# Binder mutations against a Spirochaetia RNA 2',3'-cyclic phosphodiesterase

Target, RNA 2',3'-cyclic phosphodiesterase from a Spirochaetia bacterium: MRLFYGVLFDAATKDNLYKVQDRLEPSLAKGTRTRRENLHLTMCFLGERDPSLVEPLASLLSQIPLSPLDLTFTHLGRFAKRDGDVIWAGVSHSEVLHELQHHLVSLLMREHIPVEDTSFQAHVTLFRRARCPQLVPVHPFGTKQCALALMHSHQEKGLLTYTPLETKFLQ

Starting minibinder: MDDDYDNDDDDVIIVYIPGGEAIVYLKGEKYKIPEKLYELFYELYSDDDDDFEEFKEKLEKLIEEVASQ

All structures and binding effects described here were computed rather than measured.

## The binder's loops and first strand

The mutant carrying p.Asp4Ile and p.Asp47Leu was a poorer predicted binder than the starting design, which remained the baseline. In the binder's loops, Asp4 had formed a salt bridge with target Arg2, and Asp47 another with target Lys30. Neither hydrophobic replacement could pair with a charge, but the mutant could not be placed reliably, leaving the cause unresolved.

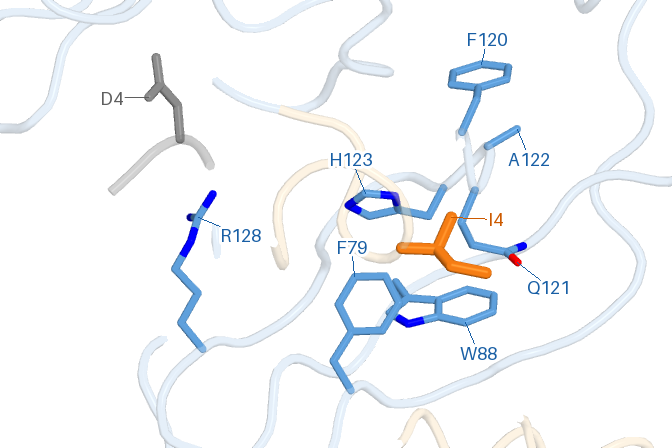
Close-up of p.Asp4Ile overlaid on the earlier pose, with the old side chain gray, the new one orange and target residues, including Phe79, His123 and Arg128, blue. The close-ups each come from a single predicted structure, whose polar contacts are dashed; the discussion ignores those that don't recur across predictions.

With p.Ile13Val and p.Tyr16Asp, computed binding was essentially unchanged, and the baseline stayed. In the binder's first strand, Val13 still rested against target Phe79. Asp16 lost the tyrosine's contact with target Pro137 but kept the backbone hydrogen bond to target Leu76, which may have mattered more.

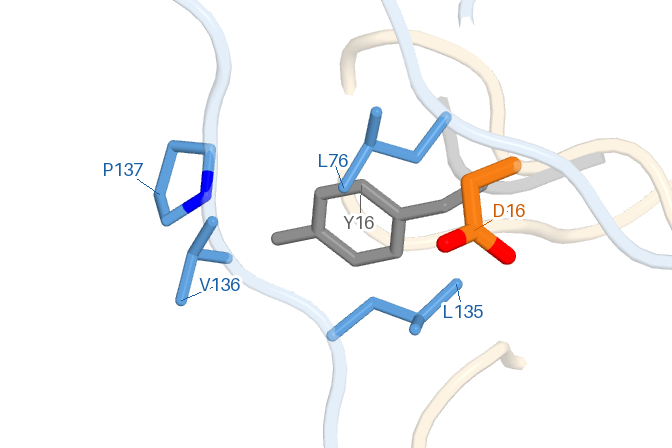
Position 16 in p.Tyr16Asp, with target Leu76, Leu135 and Pro137.

Further along this strand, p.Val15Ala ranked worse and was dropped. Binder Val15 had lain against target Trp88, and a lone methyl group probably covered the indole ring too poorly, although no dependable pose emerged to show this.

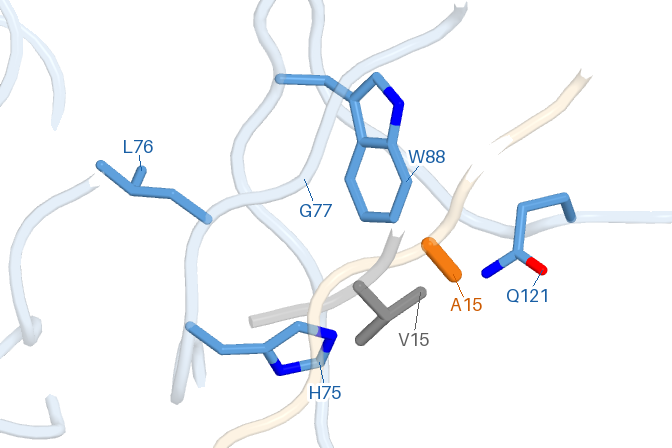
The p.Val15Ala site beside target His75, Leu76 and Trp88.

Combining p.Tyr5Ser and p.Tyr45Lys left the ranking about level, so neither was retained. In the binder's N-terminal loop, Ser5 gave up packing on target Phe45 and a hydrogen bond to target Glu116. In its first helix, Lys45 preserved a backbone hydrogen bond to target Arg131 while bringing like charges together. Neither tyrosine appeared essential.

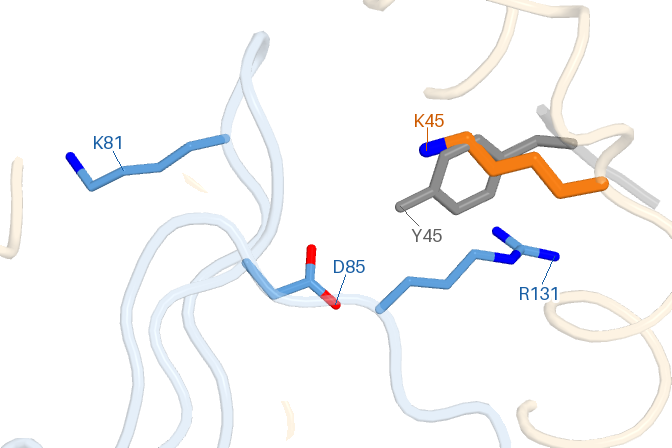
Mutation p.Tyr45Lys with target Lys81, Asp85 and Arg131.

The p.Asp3Asn mutant outperformed the baseline in silico and replaced it. The neutral amide lost a salt bridge to target Arg2, while the backbone bond to target Arg128 survived. The binder's first strand also shifted register, with Ile13 now pairing with target Ala80 and Ile14 leaving target Arg78. Local contacts did not explain the gain.

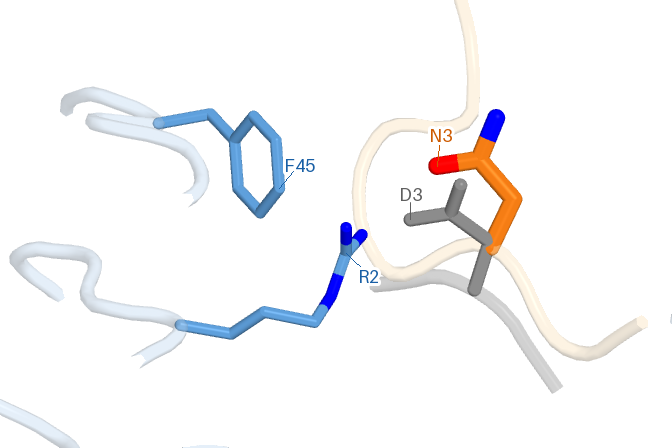
The p.Asp3Asn site near target Arg2 and Phe45.

## The strand pairing and first helix

Mutation p.Val15Ile was predicted to bind more weakly and was not kept. In the shifted strand, binder Val15 had made backbone and packing contacts with target Arg78. Ile15 instead lay against target His75 and Trp88, and binder Val12 resumed pairing with target Ala80. The cost may have reflected this rearrangement more than the added bulk.

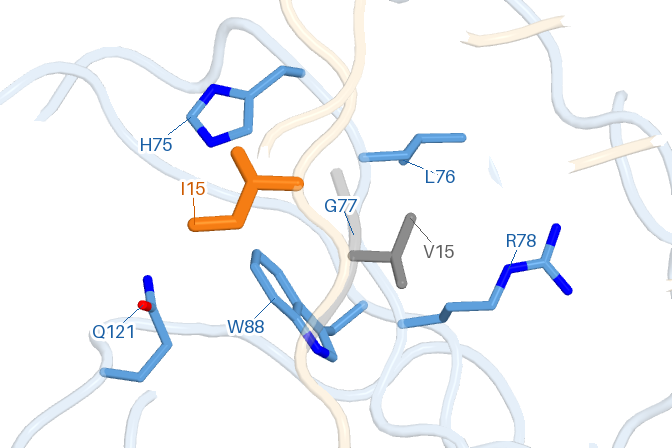
Mutation p.Val15Ile among target His75, Arg78 and Trp88.

Computed binding went down with p.Tyr45Trp, leaving the baseline in place. Binder Tyr45 had packed against target Arg131 and bonded to it through the backbone, whereas Trp45 found no stable partner. Losing these contacts plausibly hurt in this background.

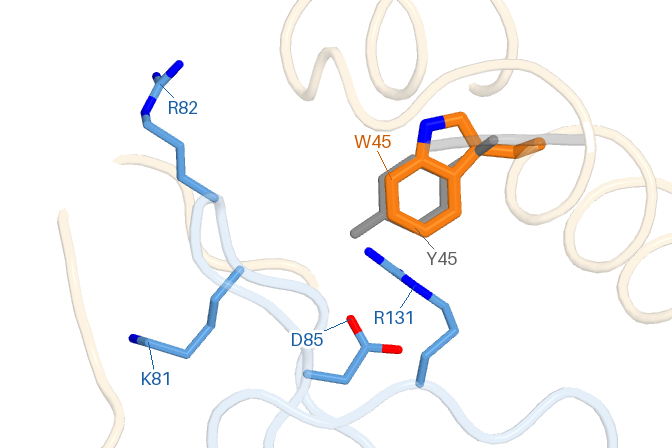
Mutation p.Tyr45Trp with target Arg82, Asp85 and Arg131.

Together, p.Ile14Val and p.Glu35Gln gave a better predicted binder, which became the baseline. Binder Ile14 had contacted target Phe79, while Val14 packed and paired with target Arg78, as in the starting register. Binder Asp11 also regained its salt bridge to target Lys81. In the first helix, Gln35 only grazed target Leu135, where glutamate had made no lasting contact. The strand change seemed the likelier cause, but was not tested alone.

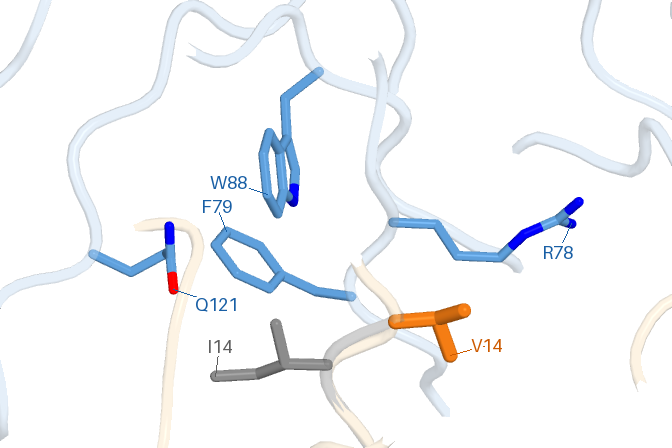
The p.Ile14Val site with target Arg78, Phe79 and Trp88.

The mutant with p.Val12Phe and p.Glu39Ile ranked far worse and was discarded, having no reliable pose. Binder Val12 had paired with the backbone of target Ala80, while Glu39 had touched target Gln134 and hydrogen-bonded to the backbone of target Leu135. Replacing a strand-favoring valine, removing that polar side chain, or both could have been responsible.

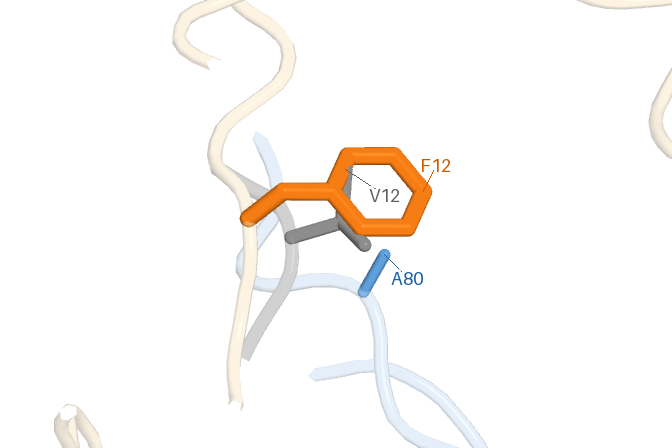
Mutation p.Val12Phe beside target Ala80.

## The N-terminal loop and its surroundings

Computed binding fell sharply with p.Asp6Arg and p.Val12Glu, and both were rejected. Binder Asp6 had nestled against target Phe79 and Val86, hydrogen-bonded to target Thr125 and formed a salt bridge with target Arg128. A long cation would probably be crowded and repelled there. However, Glu12 could also have disturbed the pairing with target Ala80, and no trustworthy pose was available to separate these effects.

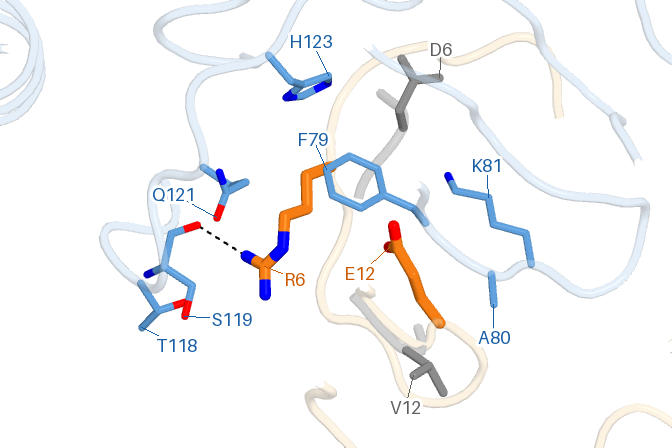
Mutations p.Asp6Arg and p.Val12Glu with target Phe79, Ala80, Lys81 and His123.

The pair p.Asp4Pro and p.Tyr5Asp was predicted to bind far more tightly and was carried forward. Binder Pro4 surrendered the aspartate's bonds to target Arg2 and Ser153, but sat among target Phe4, Phe45 and Tyr162, with backbone hydrogen bonds to target His40 and Thr42. Binder Asp5 exchanged the tyrosine's packing on target Phe45 for backbone bonds to target Thr42 and His123, and binder Asp2 gained a salt bridge to target Arg128. Proline's rigid ring may have suited the aromatic pocket and positioned the loop, though neither mutation was isolated.

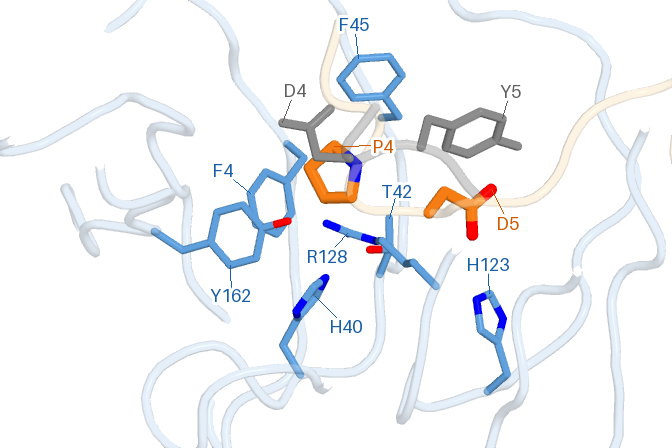
Mutations p.Asp4Pro and p.Tyr5Asp among target Phe4, His40, Thr42, Phe45, His123 and Tyr162.

Introducing p.Met1Asn and p.Glu39Asp produced a mutant that underperformed in silico and was set aside. Binder Asn1 lacked the methionine's packing on target Arg2, and the shorter Asp39 no longer bonded to the backbone of target Leu135. Binder Asp2 also lost its bonds to target Arg128, Ser153 and Tyr162, suggesting a loosened N-terminus.

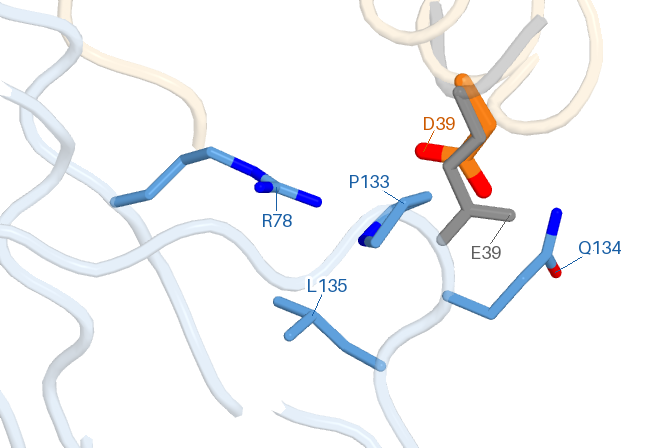
Mutation p.Glu39Asp near target Pro133, Gln134 and Leu135.

The combination of p.Asn3Lys and p.Asp10Leu was a much poorer predicted binder and was not adopted. Binder Lys3 still touched target Phe45, and Leu10 packed on target Phe79, where the aspartate had only brushed target Arg82. Yet binder Asp2 lost its hold on target Ser153 and Tyr162. Making the loop less negative may have been costly against this arginine-rich surface.

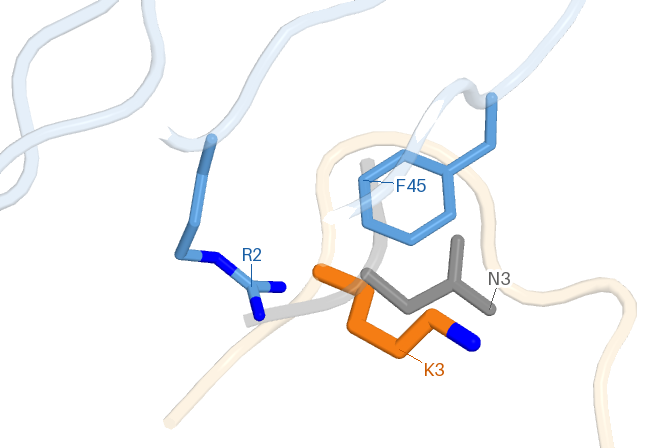
The p.Asn3Lys site with target Arg2 and Phe45.

## The first strand and flanking regions

When p.Val15Ile and p.Tyr45Trp were combined, the mutant ranked about the same, and the baseline stood. Binder Ile15 met target Trp88 just as valine had. Binder Tyr45 no longer had a stable contact to lose, and Trp45 merely skimmed target Arg131. The earlier penalties for these mutations thus seemed to depend on the background.

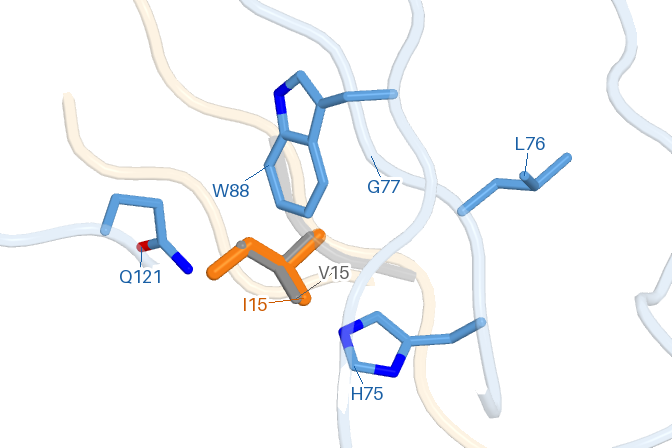
Mutation p.Val15Ile beside target Leu76, Gly77 and Trp88.

Pairing p.Met1Asn with p.Val15Ile lowered computed binding, so neither was kept. Binder Ile15 remained on target Trp88, but Asn1 scarcely reached target Arg2, and binder Tyr16 lost its packing on target Leu76. Both mutants containing Asn1 had ranked worse, hinting that methionine's long nonpolar chain was useful.

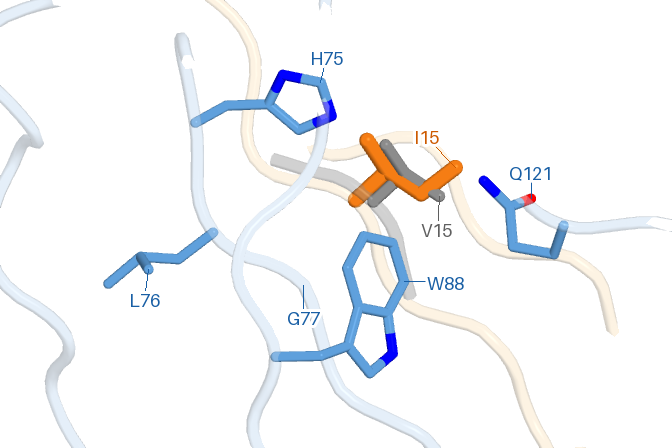
The p.Val15Ile site with target His75, Leu76 and Trp88.

On its own, p.Ile13Ala was predicted to bind more weakly and was dropped. Binder Ala13 still touched target Phe79, but binder Asp6 lost its packing on target Thr125. Since valine had been tolerated here in a double mutant, alanine was probably too small to cover the ring adequately.

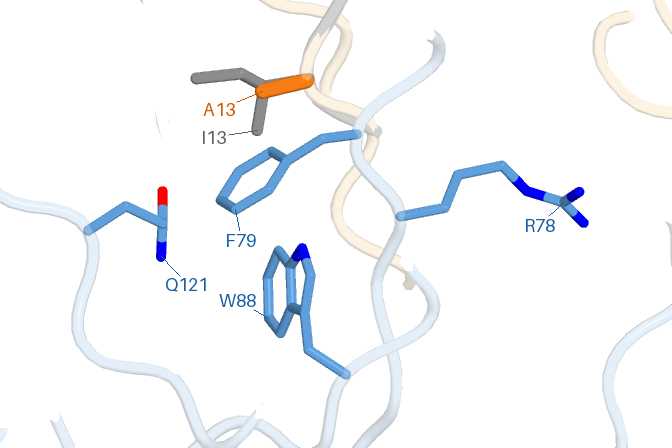
Mutation p.Ile13Ala with target Arg78, Phe79 and Trp88.

In the binder's second helix, p.Glu53Asp made no appreciable difference to predicted binding and was not retained. Both side chains formed a salt bridge with target Arg82, whose flexibility presumably accommodated the shorter acid.

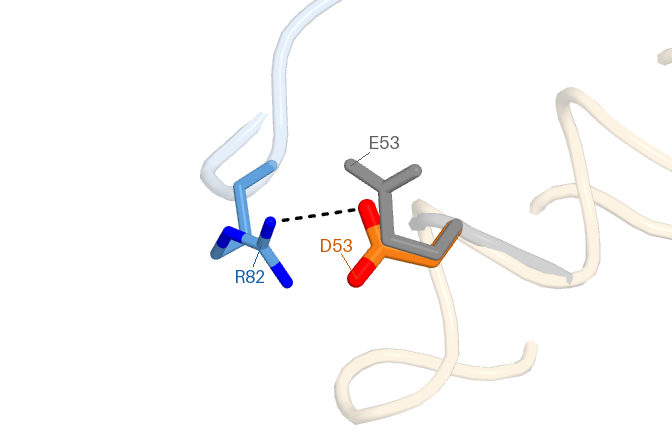
Mutation p.Glu53Asp facing target Arg82.

The mutant carrying p.Val15Ile and p.Glu29Lys performed on a par with the baseline in silico and did not replace it. Binder Ile15 again rested on target Trp88, while position 29, in the third strand, had no persistent target contact with either charge. A new salt bridge from binder Asp48 to target Lys30 may have offset the loss of one from binder Asp47 to target Arg131.

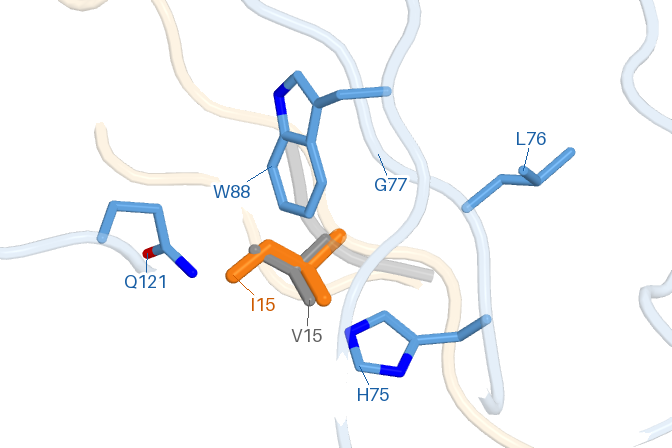
Mutation p.Val15Ile near target Gly77, Trp88 and Gln121.

## The complete interface

The best design carried p.Asp3Asn, p.Asp4Pro, p.Tyr5Asp, p.Ile14Val and p.Glu35Gln. It ranked far better than the starting design, and its interface was modelled with confidence.

Final sequence: MDNPDDNDDDDVIVVYIPGGEAIVYLKGEKYKIPQKLYELFYELYSDDDDDFEEFKEKLEKLIEEVASQ

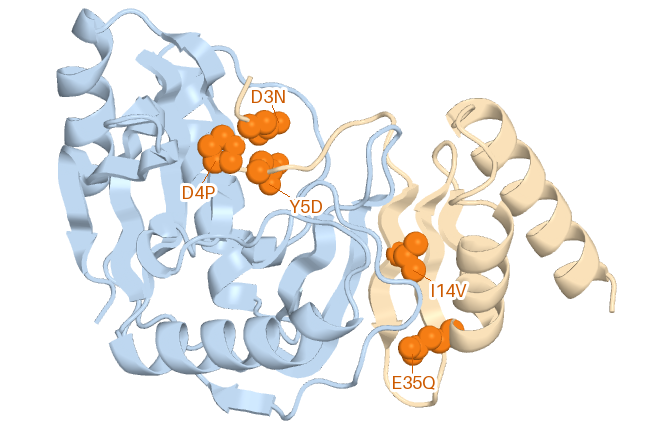
The whole final complex, with the target pale blue, the binder pale orange and side chains differing from the start as orange spheres.

The predictions favored an acidic N-terminal loop, with binder Pro4 in the target's aromatic pocket, the Asp5 backbone bonded to target Thr42 and His123, and carboxylates at positions 2 and 6 facing target Arg128. Methionine appeared preferable at position 1, as did neutral asparagine at position 3.

They also favored a strand pairing binder residues 12, 14 and 16 with target Ala80, Arg78 and Leu76. Valine suited positions 12 and 14, while branched hydrophobic side chains at 13 and 15 covered target Phe79 and Trp88. On the helices, the models supported a glutamate at 39 reaching the backbone of target Leu135, and either acid at 53 for target Arg82. Binder Tyr42 and Phe52 added packing but were never varied.

The predictions argued against alanine at binder positions 13 or 15. Less conclusively, because the mutations came in pairs, they also disfavored positive charge at 3 or 6, phenylalanine or glutamate at 12, and replacing Met1 or Glu39.